User: The target is HU, a bacterial DNA-binding protein, here from Gammaproteobacteria. Its sequence is: MIDKSIRGQPMNRTDLASAISSNLDIAETEALKFIDSFEQIIRTTLSEGGEVSLIGFGRFHRKKHRARIGRNPHTGETIALPARYVPAFSPGKTLKETLKQTV

The binder is a nanobody that starts as: QVQLVESGGGLVQAGGSLRLSCAASGFTFSFWKMHWYRQAPGKEREWVAAINGLGSITHYADSVKGRFTISRDNAKNTVYLQMNSLKPEDTAVYYCNVLIPVGRGRKENYWGQGTQVTVSS

Predicted starting complex, target first:
């Protein structure tokens, strides 16, 4: 199989770990541990109501979606849909400017 | 497709200097560690030097330490090998190399066609 993912293609976790490993000259297993830790720290911070800001790159945060009234499509009965938090990412200036160079 | 093209080889007298270049295309150059290898006639290909994607960490074979310097210019997608104090035993075809993920956890080596370096005594 000829891999067509070399340029401009999606990267999965393993591909990202390989790039980090190669870029920093560290073991791939250590790069995977970094990715795991990065994700867990962000998840925990958001669950506690905090944010993670990486200047120039972006901000991981949460948004509150307000409670609303919906309908059960099978019975037609009114359903209370409670307020909830959803995760969000707001890109920073430098990241946005990187993409302005593409067509 | 991934392409690596070496240049800068030639004939030089012992004690002289030569700078090799490897132009890269078809992949995101700045992510990946680059290597130089060499192969003398009748001998196995041997590793010479490596540089990480960031360009901040280098490694050298004992036989070239202190004489050769690997560097890279990520803006130009090019890796270099500055070879000083050349000896006849440095005579070889020099190759640049990159190892890149190609999916399903597999990695592939890519090689250039090489550039001949001949050091006369």
């Amino acid at each position: 199989m000829i891999d067509k993912s070399i340029r401009g293609q999606p990267m999965n976790r393993t591909d990202l770990a390989s790039a980090i490993s190669s870029n920093l000259d560290i073991a791939e297993t250590e790069a995977l541990k970094f990715i795991d830790s990065f994700e867990q720290i962000i998840r925990t911070t958001l669950s506690e109501g905090g944010e993670v800001s990486l200047i120039g790159f972006g901000r991981f945060h949460r948004k509150k979606h307000r409670a609303r009234i919906g309908r059960n499509p099978h019975t037609g009965e009114t359903i209370a849909l409670p307020a909830r938090y959803v995760p969000a990412f707001s890109p920073g200036k430098t990241l946005k400017e990187t993409l302005k160079q593409t067509v | 497709q991934v392409q690596l093209v070496e240049s800068g080889g030639g004939l030089v007298q012992a004690g002289g200097s030569l700078r090799l270049s490897c132009a890269a295309s078809g992949f995101t150059f700045s992510f990946w560690k680059m290597h130089w290898y060499r192969q003398a006639p009748g001998k196995e290909r041997e590793w010479v030097a490596a540089i990480n994607g960031l360009g901040s960490i280098t490694h050298y074979a004992d036989s070239v330490k202190g004489r050769f310097t690997i560097s890279r210019d990520n803006a130009k997608n090019t890796v270099y090998l500055q070879m000083n104090s050349l000896k006849p035993e440095d005579t070889a075809v020099y190759y640049c190399n990159v190892l890149i993920p190609v999916g399903r956890g597999r990695k592939e080596n890519y090689w250039g066609q090489g550039t001949q370096v001949t050091v006369s005594s």

Where does it sit?

Advisor: It lies against the target's N-terminal tail and a nearby helix and loop. Structures and outcomes here are all predictions, untested by experiment.

Numbering runs sequentially along each chain, without an antibody scheme. Binder Val2 and Phe27 rest on target Ile6. The binder's CDR1 and CDR2 loops cover target Ser18, Ala19 and Ser22 through Asp25, and Lys107 in CDR3 pairs with target Glu28. Each design is compared with the parent sequence, the best so far.

User: What does arginine 104 to valine do in the binder?

Advisor: It makes little difference in silico. Neither side chain at this CDR3 position keeps a steady contact with the target, so the positive charge seems dispensable. The parent sequence stays.

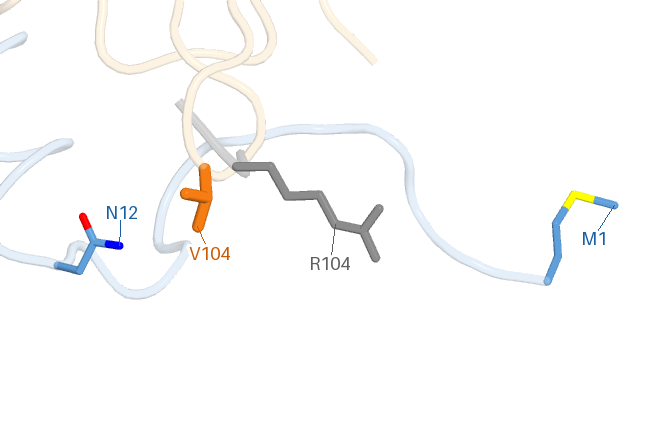
Arginine 104 to valine near target Met1 and Asn12, with the old side chain gray, the new one orange and target residues blue. Throughout, dashed lines are the polar contacts of just the one model drawn; the description keeps to bonds found in a majority of the models.

User: And tyrosine 110 to isoleucine?

Advisor: This design outperforms the parent sequence in silico and takes its place. Tyr110 in CDR3 has no stable contact, whereas Ile110 packs against target Ile2. Binder Val2 also gains packing and a backbone hydrogen bond with Ile2, and binder Gln1 meets target Asp3. A branched hydrophobic side chain probably helps the target's tail settle against the nanobody.

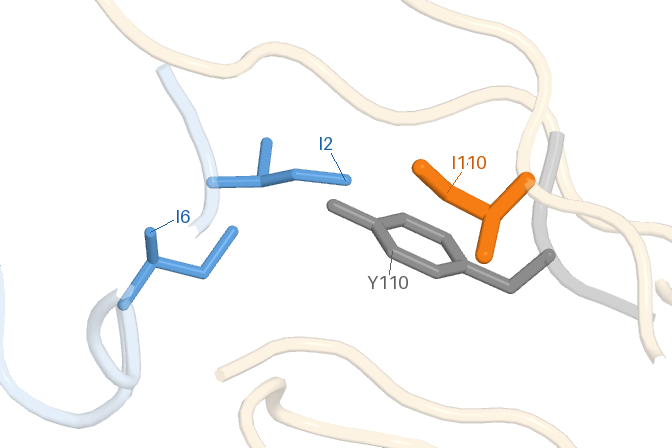
Tyrosine 110 to isoleucine, with target Ile2 and Ile6.

User: What about lysine 107 to arginine?

Advisor: The replacement is computed to be neutral and is not kept. Arginine preserves the salt bridge from CDR3 to target Glu28 and adds a hydrogen bond to target Ser18, without evident benefit. Either positive side chain appears to serve.

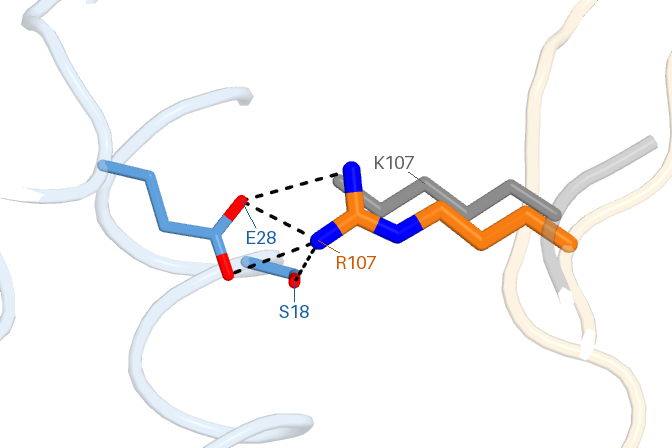
Lysine 107 to arginine, with target Ser18 and Glu28.

User: How does phenylalanine 31 to serine fare?

Advisor: It is less likely to bind, by the model. Phe31 in CDR1 lies against target Ala19 and shares a backbone hydrogen bond with target Asn23, while serine only grazes that helix. Binder Ser30, Gly53 and Leu54 also lose backbone bonds to target Ser22 or Asn23, despite new contacts from binder Gly26 and Asn52. The ring may help seat both loops.

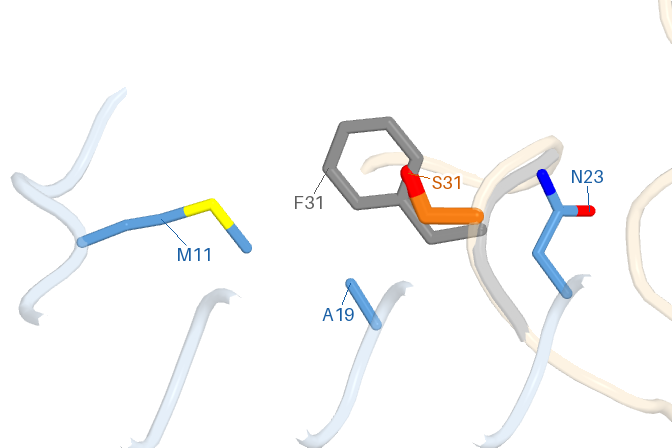
Phenylalanine 31 to serine, with target Met11, Ala19 and Asn23.

User: Suppose phenylalanine 27 to valine comes with leucine 54 to phenylalanine?

Advisor: The pair is computed to be strongly unfavorable. In the parent sequence, Phe27 in CDR1 rests on target Ile6 and bonds through its backbone to Arg7, while Leu54 in CDR2 covers target Asn23 and Leu24. The variant has no reliable placement, so its contacts are unknown and neither replacement can be singled out.

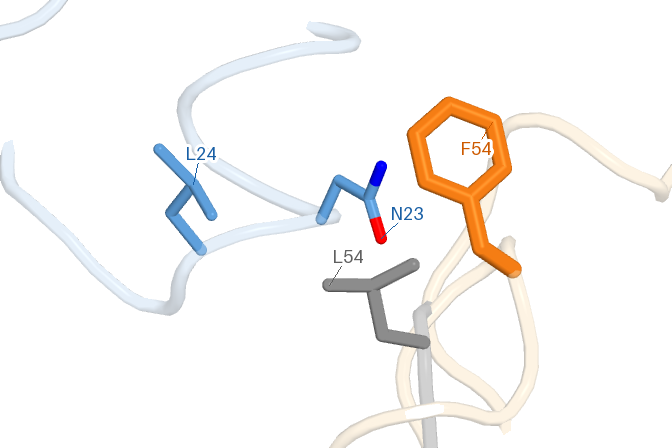
Leucine 54 to phenylalanine, with target Asn23 and Leu24.

User: And asparagine 52 to histidine with leucine 54 to glutamine?

Advisor: This design underperforms badly in silico. Binder Asn52 normally hydrogen bonds to the backbone of target Asn23, close to where Leu54 packs, but the model cannot dock the variant with confidence. A bulkier ring at 52, a polar group at 54, or both could disturb CDR2.

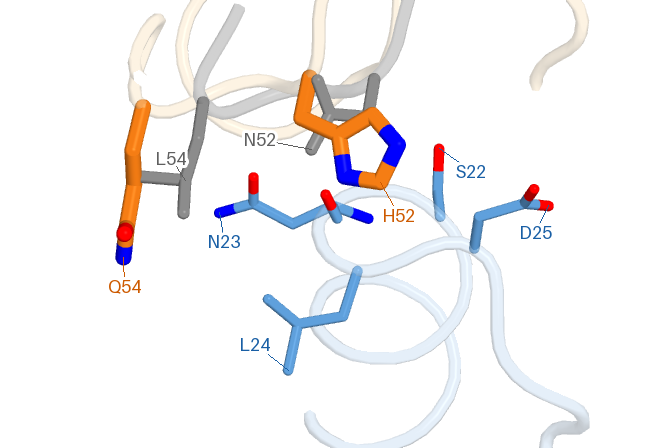
Asparagine 52 to histidine and leucine 54 to glutamine, with target Ser22, Asn23, Leu24 and Asp25.

User: What happens with phenylalanine 31 to valine?

Advisor: Binding is less likely, by the model. Valine keeps both the packing on target Ala19 and the backbone bond to target Asn23, so the contacts do not explain the drop. Since serine also falls short, phenylalanine's broader surface may matter.

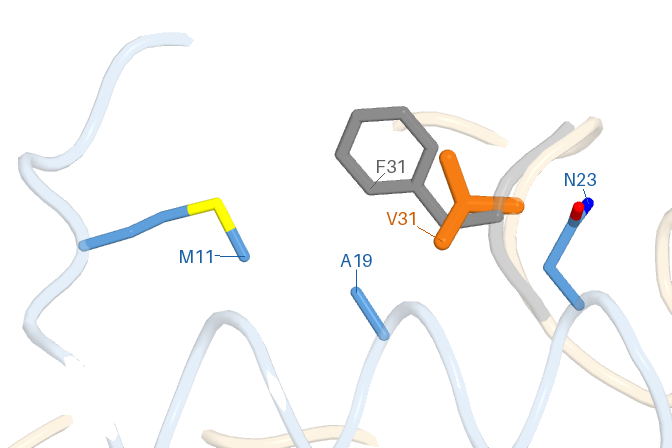
Phenylalanine 31 to valine, with target Met11, Ala19 and Asn23.

User: How about serine 56 to aspartate plus arginine 104 to glycine?

Advisor: Together they are computed to be favorable, and this becomes the parent sequence. Neither position, in CDR2 and CDR3 respectively, holds a steady target contact before or after, though binder Asn52 now packs against target Asp25. The gain may be indirect, through loop shape or charge, and cannot be assigned to either replacement.

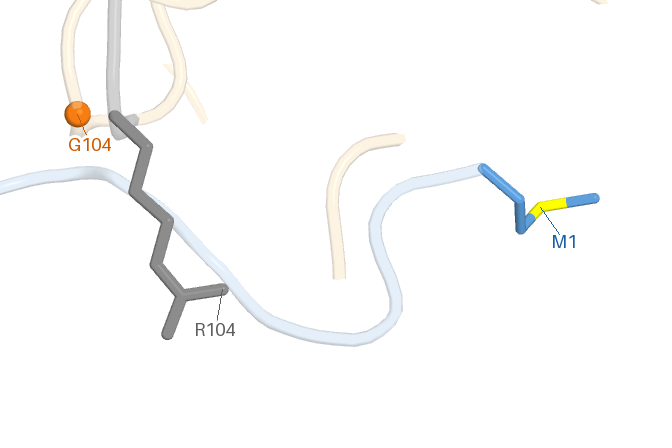
Arginine 104 to glycine, with target Met1.

User: What does glutamate 108 to tryptophan give?

Advisor: It underperforms the parent sequence in silico. Glu108 in CDR3 only brushes target Met1 and Ile2. Tryptophan packs against target Ile2 and Ile6, but binder Val102 loses its own contact with Ile2. The large ring may displace existing packing in an already occupied space.

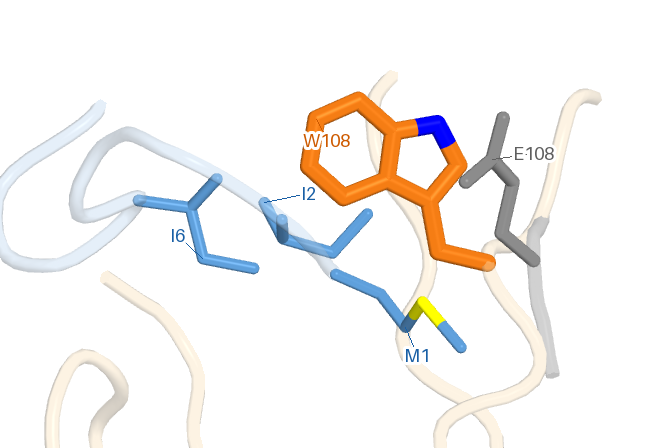
Glutamate 108 to tryptophan, with target Met1, Ile2 and Ile6.

User: And leucine 54 to valine?

Advisor: By the model, it is about as likely to bind, so leucine stays. The shorter side chain no longer reaches target Leu24 but keeps the packing and backbone bond with Asn23, while binder Lys107 gains a hydrogen bond to target Ser18. Reaching Leu24 appears optional.

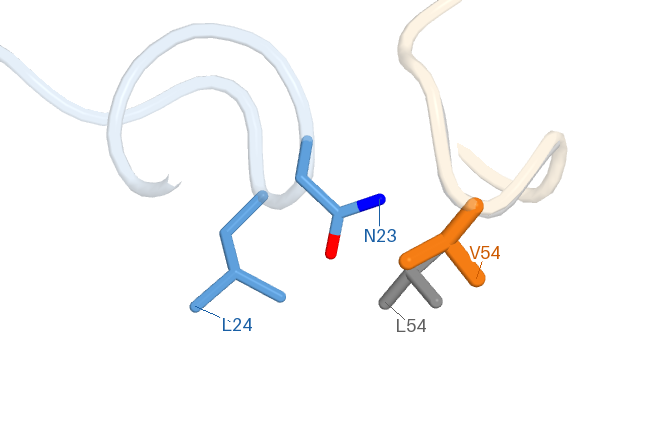
Leucine 54 to valine, with target Asn23 and Leu24.

User: What about glycine 53 to leucine?

Advisor: That design is far less likely to bind, by the model. Gly53 in CDR2 makes backbone hydrogen bonds with target Ser22 and Asn23, and with leucine no dependable complex emerges. Such a close approach probably leaves no room for a large side chain, or needs a backbone shape that glycine adopts easily.

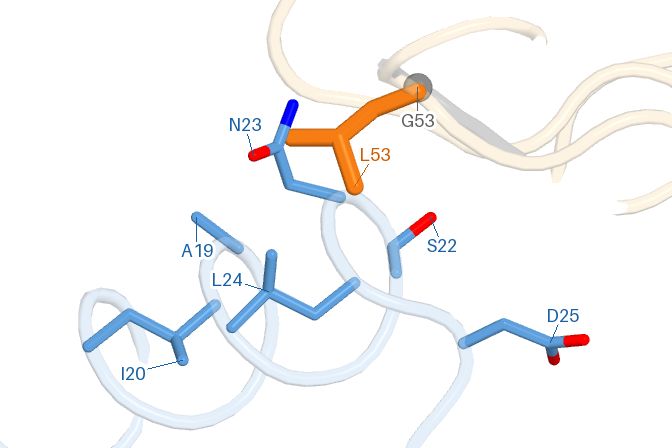
Glycine 53 to leucine, laid onto the earlier design's pose, with target Ala19, Ile20 and Ser22 through Asp25.

User: Does serine 30 to asparagine change anything?

Advisor: Its computed effect is negligible, and serine stays. This CDR1 position bonds to target Asn23 through its backbone, which asparagine does equally well.

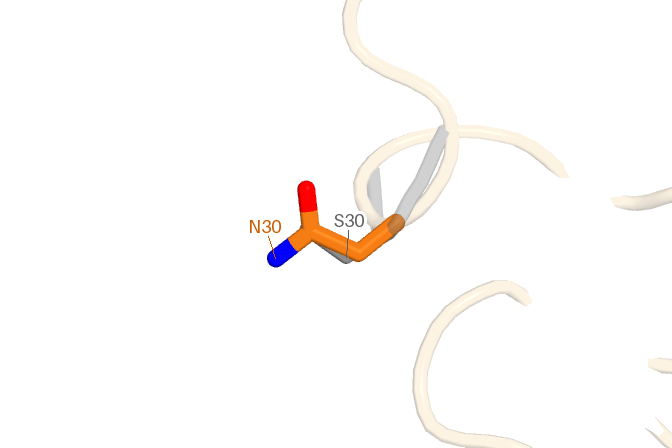
Serine 30 to asparagine, with no target residue close enough to be drawn.

User: And glycine 26 to serine with proline 101 to tyrosine?

Advisor: The combination underperforms by a wide margin in silico. Gly26 in CDR1 bonds through its backbone to target Ser5 and Ile6, contacts that serine lacks. In CDR3, Pro101 skims target Ile6 and Asp15, whereas tyrosine packs on Ser18 and hydrogen bonds to Glu28. The nanobody shifts, and its Trp32, Ile100 and Val102 lose their packing on target Ser18, Ile6 and Ile2, respectively. Either replacement could drive that movement.

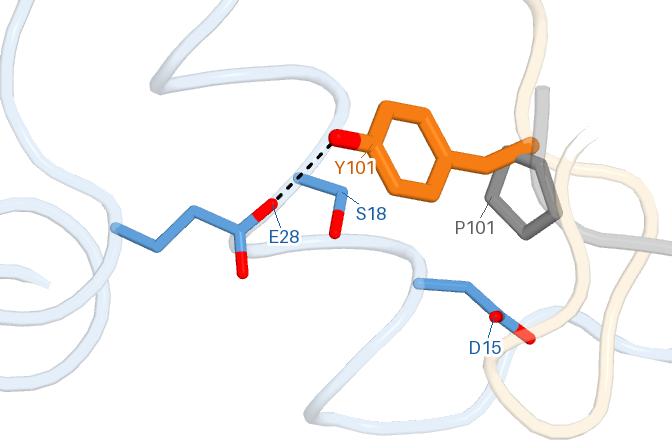
Proline 101 to tyrosine, with target Asp15, Ser18 and Glu28.

User: How does serine 30 to glycine compare?

Advisor: It performs on a par with the parent sequence in silico and is not carried forward. The backbone bond to target Asn23 survives without any side chain, which fits the result with asparagine.

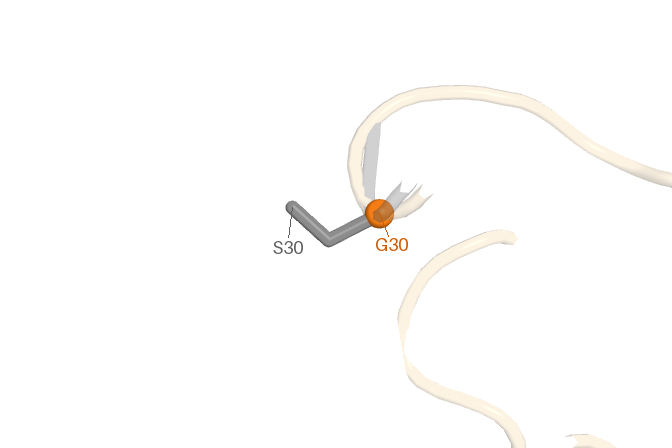
Serine 30 to glycine, with no target residue near enough to be drawn.

User: What about proline 101 to serine?

Advisor: This design is more likely to bind, by the model, and becomes the parent sequence. Ser101 packs against target Asp15, which proline hardly reaches. The backbones of binder Gly104 and Gly105 now hydrogen bond to Asp15 too, and binder Val102 trades packing on target Ile2 for a backbone bond to Gln9. Replacing the rigid proline with a small residue plausibly lets CDR3 fold around the aspartate.

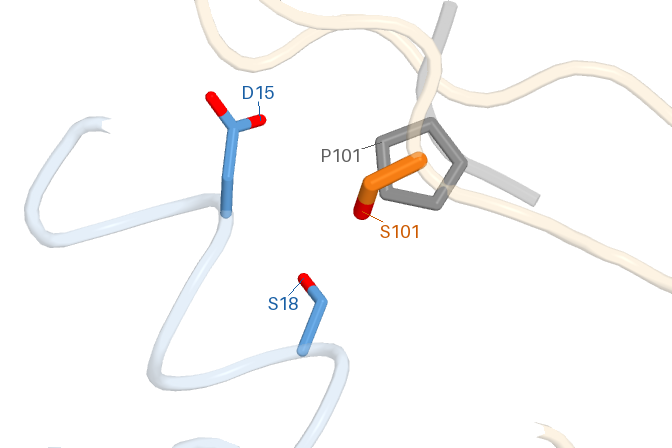
Proline 101 to serine, with target Asp15 and Ser18.

User: And phenylalanine 31 to tryptophan with valine 102 to serine?

Advisor: The pair is computed to be unfavorable. Trp31 keeps phenylalanine's contacts and also reaches target Met11, but Ser102 lacks valine's backbone bond to target Gln9. Although binder Ser101 gains a bond to target Ser18, binder Val2 lets go of target Ile2 and Gly26 loses its bond to target Ser5. A looser hold on the tail may explain the result, with either replacement responsible.

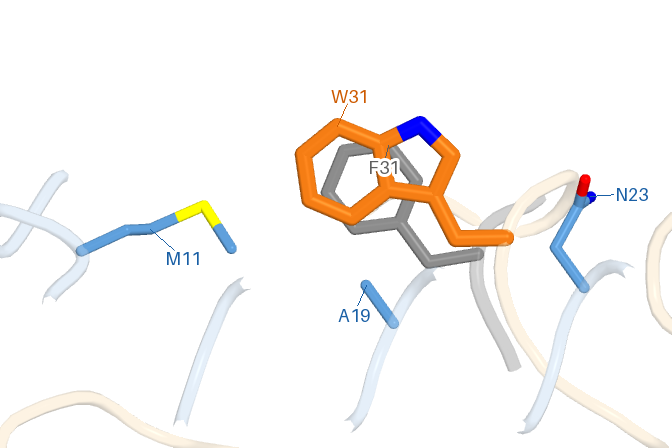
Phenylalanine 31 to tryptophan, with target Met11, Ala19 and Asn23.

User: What does glycine 105 to proline do?

Advisor: It underperforms in silico. The backbone of Gly105 bonds to target Asp15, while proline, which has no amide hydrogen to donate, only brushes target Thr14. Binder Val2 and Ile100 also slip off target Ile6, and Leu54 off target Leu24. The missing bond and stiffer loop are plausible causes.

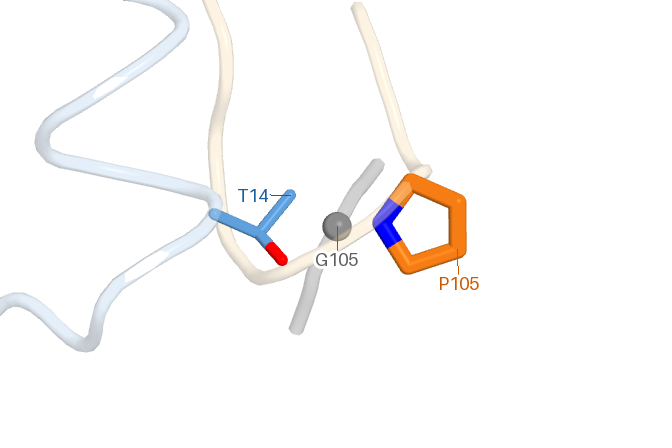
Glycine 105 to proline, with the old binder laid onto the new pose and target Thr14 drawn.

User: How about phenylalanine 31 to threonine with glycine 105 to serine?

Advisor: By the model, this design is less likely to bind. Thr31 retains the contacts with target Ala19 and Asn23. Ser105 keeps the backbone bond to target Asp15, adds a hydrogen bond to Asn12 and packs on Thr14, but binder Val102 loses its bond to target Gln9. The result resembles that of valine at 31, though the two replacements cannot be separated.

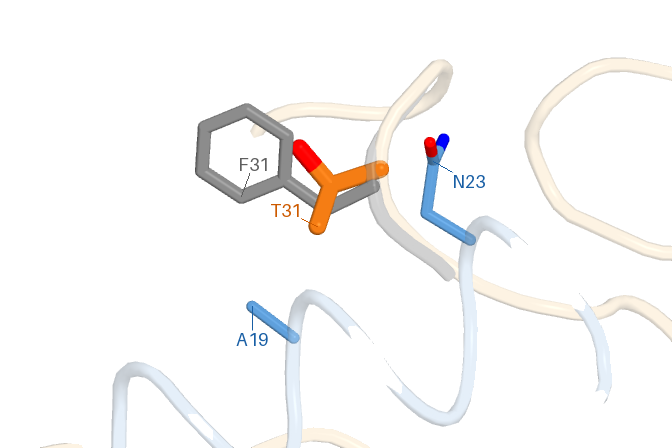
Phenylalanine 31 to threonine, with target Ala19 and Asn23.

User: And leucine 54 to methionine with glycine 104 to tyrosine?

Advisor: They are computed to be roughly neutral, leaving the parent sequence unchanged. Methionine reproduces leucine's contacts with target Asn23 and Leu24, and Tyr104 keeps the backbone bond to target Asp15. Both positions seem to allow some variety.

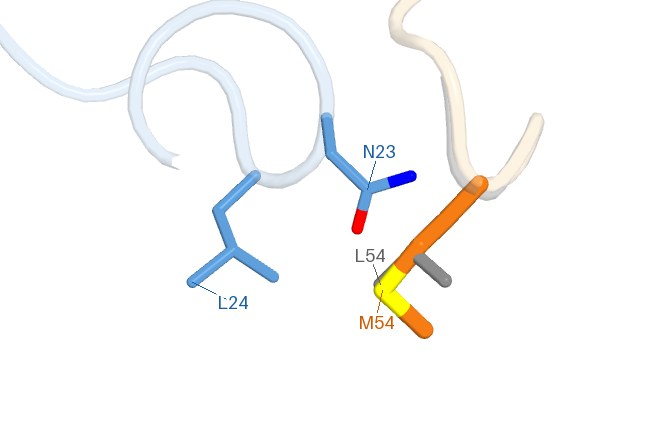
Leucine 54 to methionine, with target Asn23 and Leu24.

User: Which design comes out best overall?

Advisor: It carries tyrosine 110 to isoleucine, serine 56 to aspartate, arginine 104 to glycine and proline 101 to serine. It far outperforms the starting nanobody in silico, with a confidently predicted interface. Its sequence is: QVQLVESGGGLVQAGGSLRLSCAASGFTFSFWKMHWYRQAPGKEREWVAAINGLGDITHYADSVKGRFTISRDNAKNTVYLQMNSLKPEDTAVYYCNVLISVGGGRKENIWGQGTQVTVSS

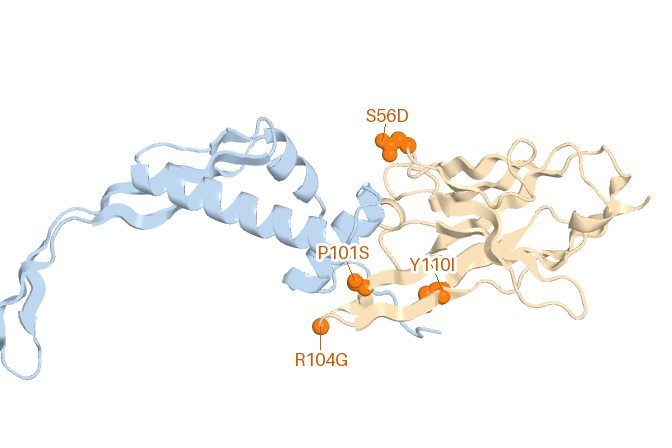
The whole final complex, with the target pale blue, the binder pale orange and side chains that differ from the start as orange spheres.

User: So what does this target want from a binder?

Advisor: The predictions favor holding the tail and the helix together. On the tail, target Ile2 and Ile6 suit hydrophobic partners, namely binder Val2, Phe27, Ile100 and Ile110, with backbone bonds from Gly26 alongside.

Along the helix and its following loop, they favor phenylalanine at binder position 31 over target Ala19, with Trp32 beside it, and glycine at 53 against target Ser22 and Asn23. Binder Lys33, Asn52 and His59 supply polar partners for target Asn23 and Asp25. Position 54 accepts leucine, valine or methionine.

In CDR3, they favor serine at 101 and glycine at 105, with the loop's backbone bonding to target Asp15. Lysine or arginine at 107 suits target Glu28. Positions 30 and 104 appear tolerant, since their contacts run through the backbone.

The predictions argue against small residues at 31, a bulky one at 53, proline at 101 or 105, and tryptophan at 108. Replacements at 26, 27, 52 and 102 warrant caution, though they fall short only in pairs. An added contact is no assurance of better predicted binding, especially when existing ones are lost.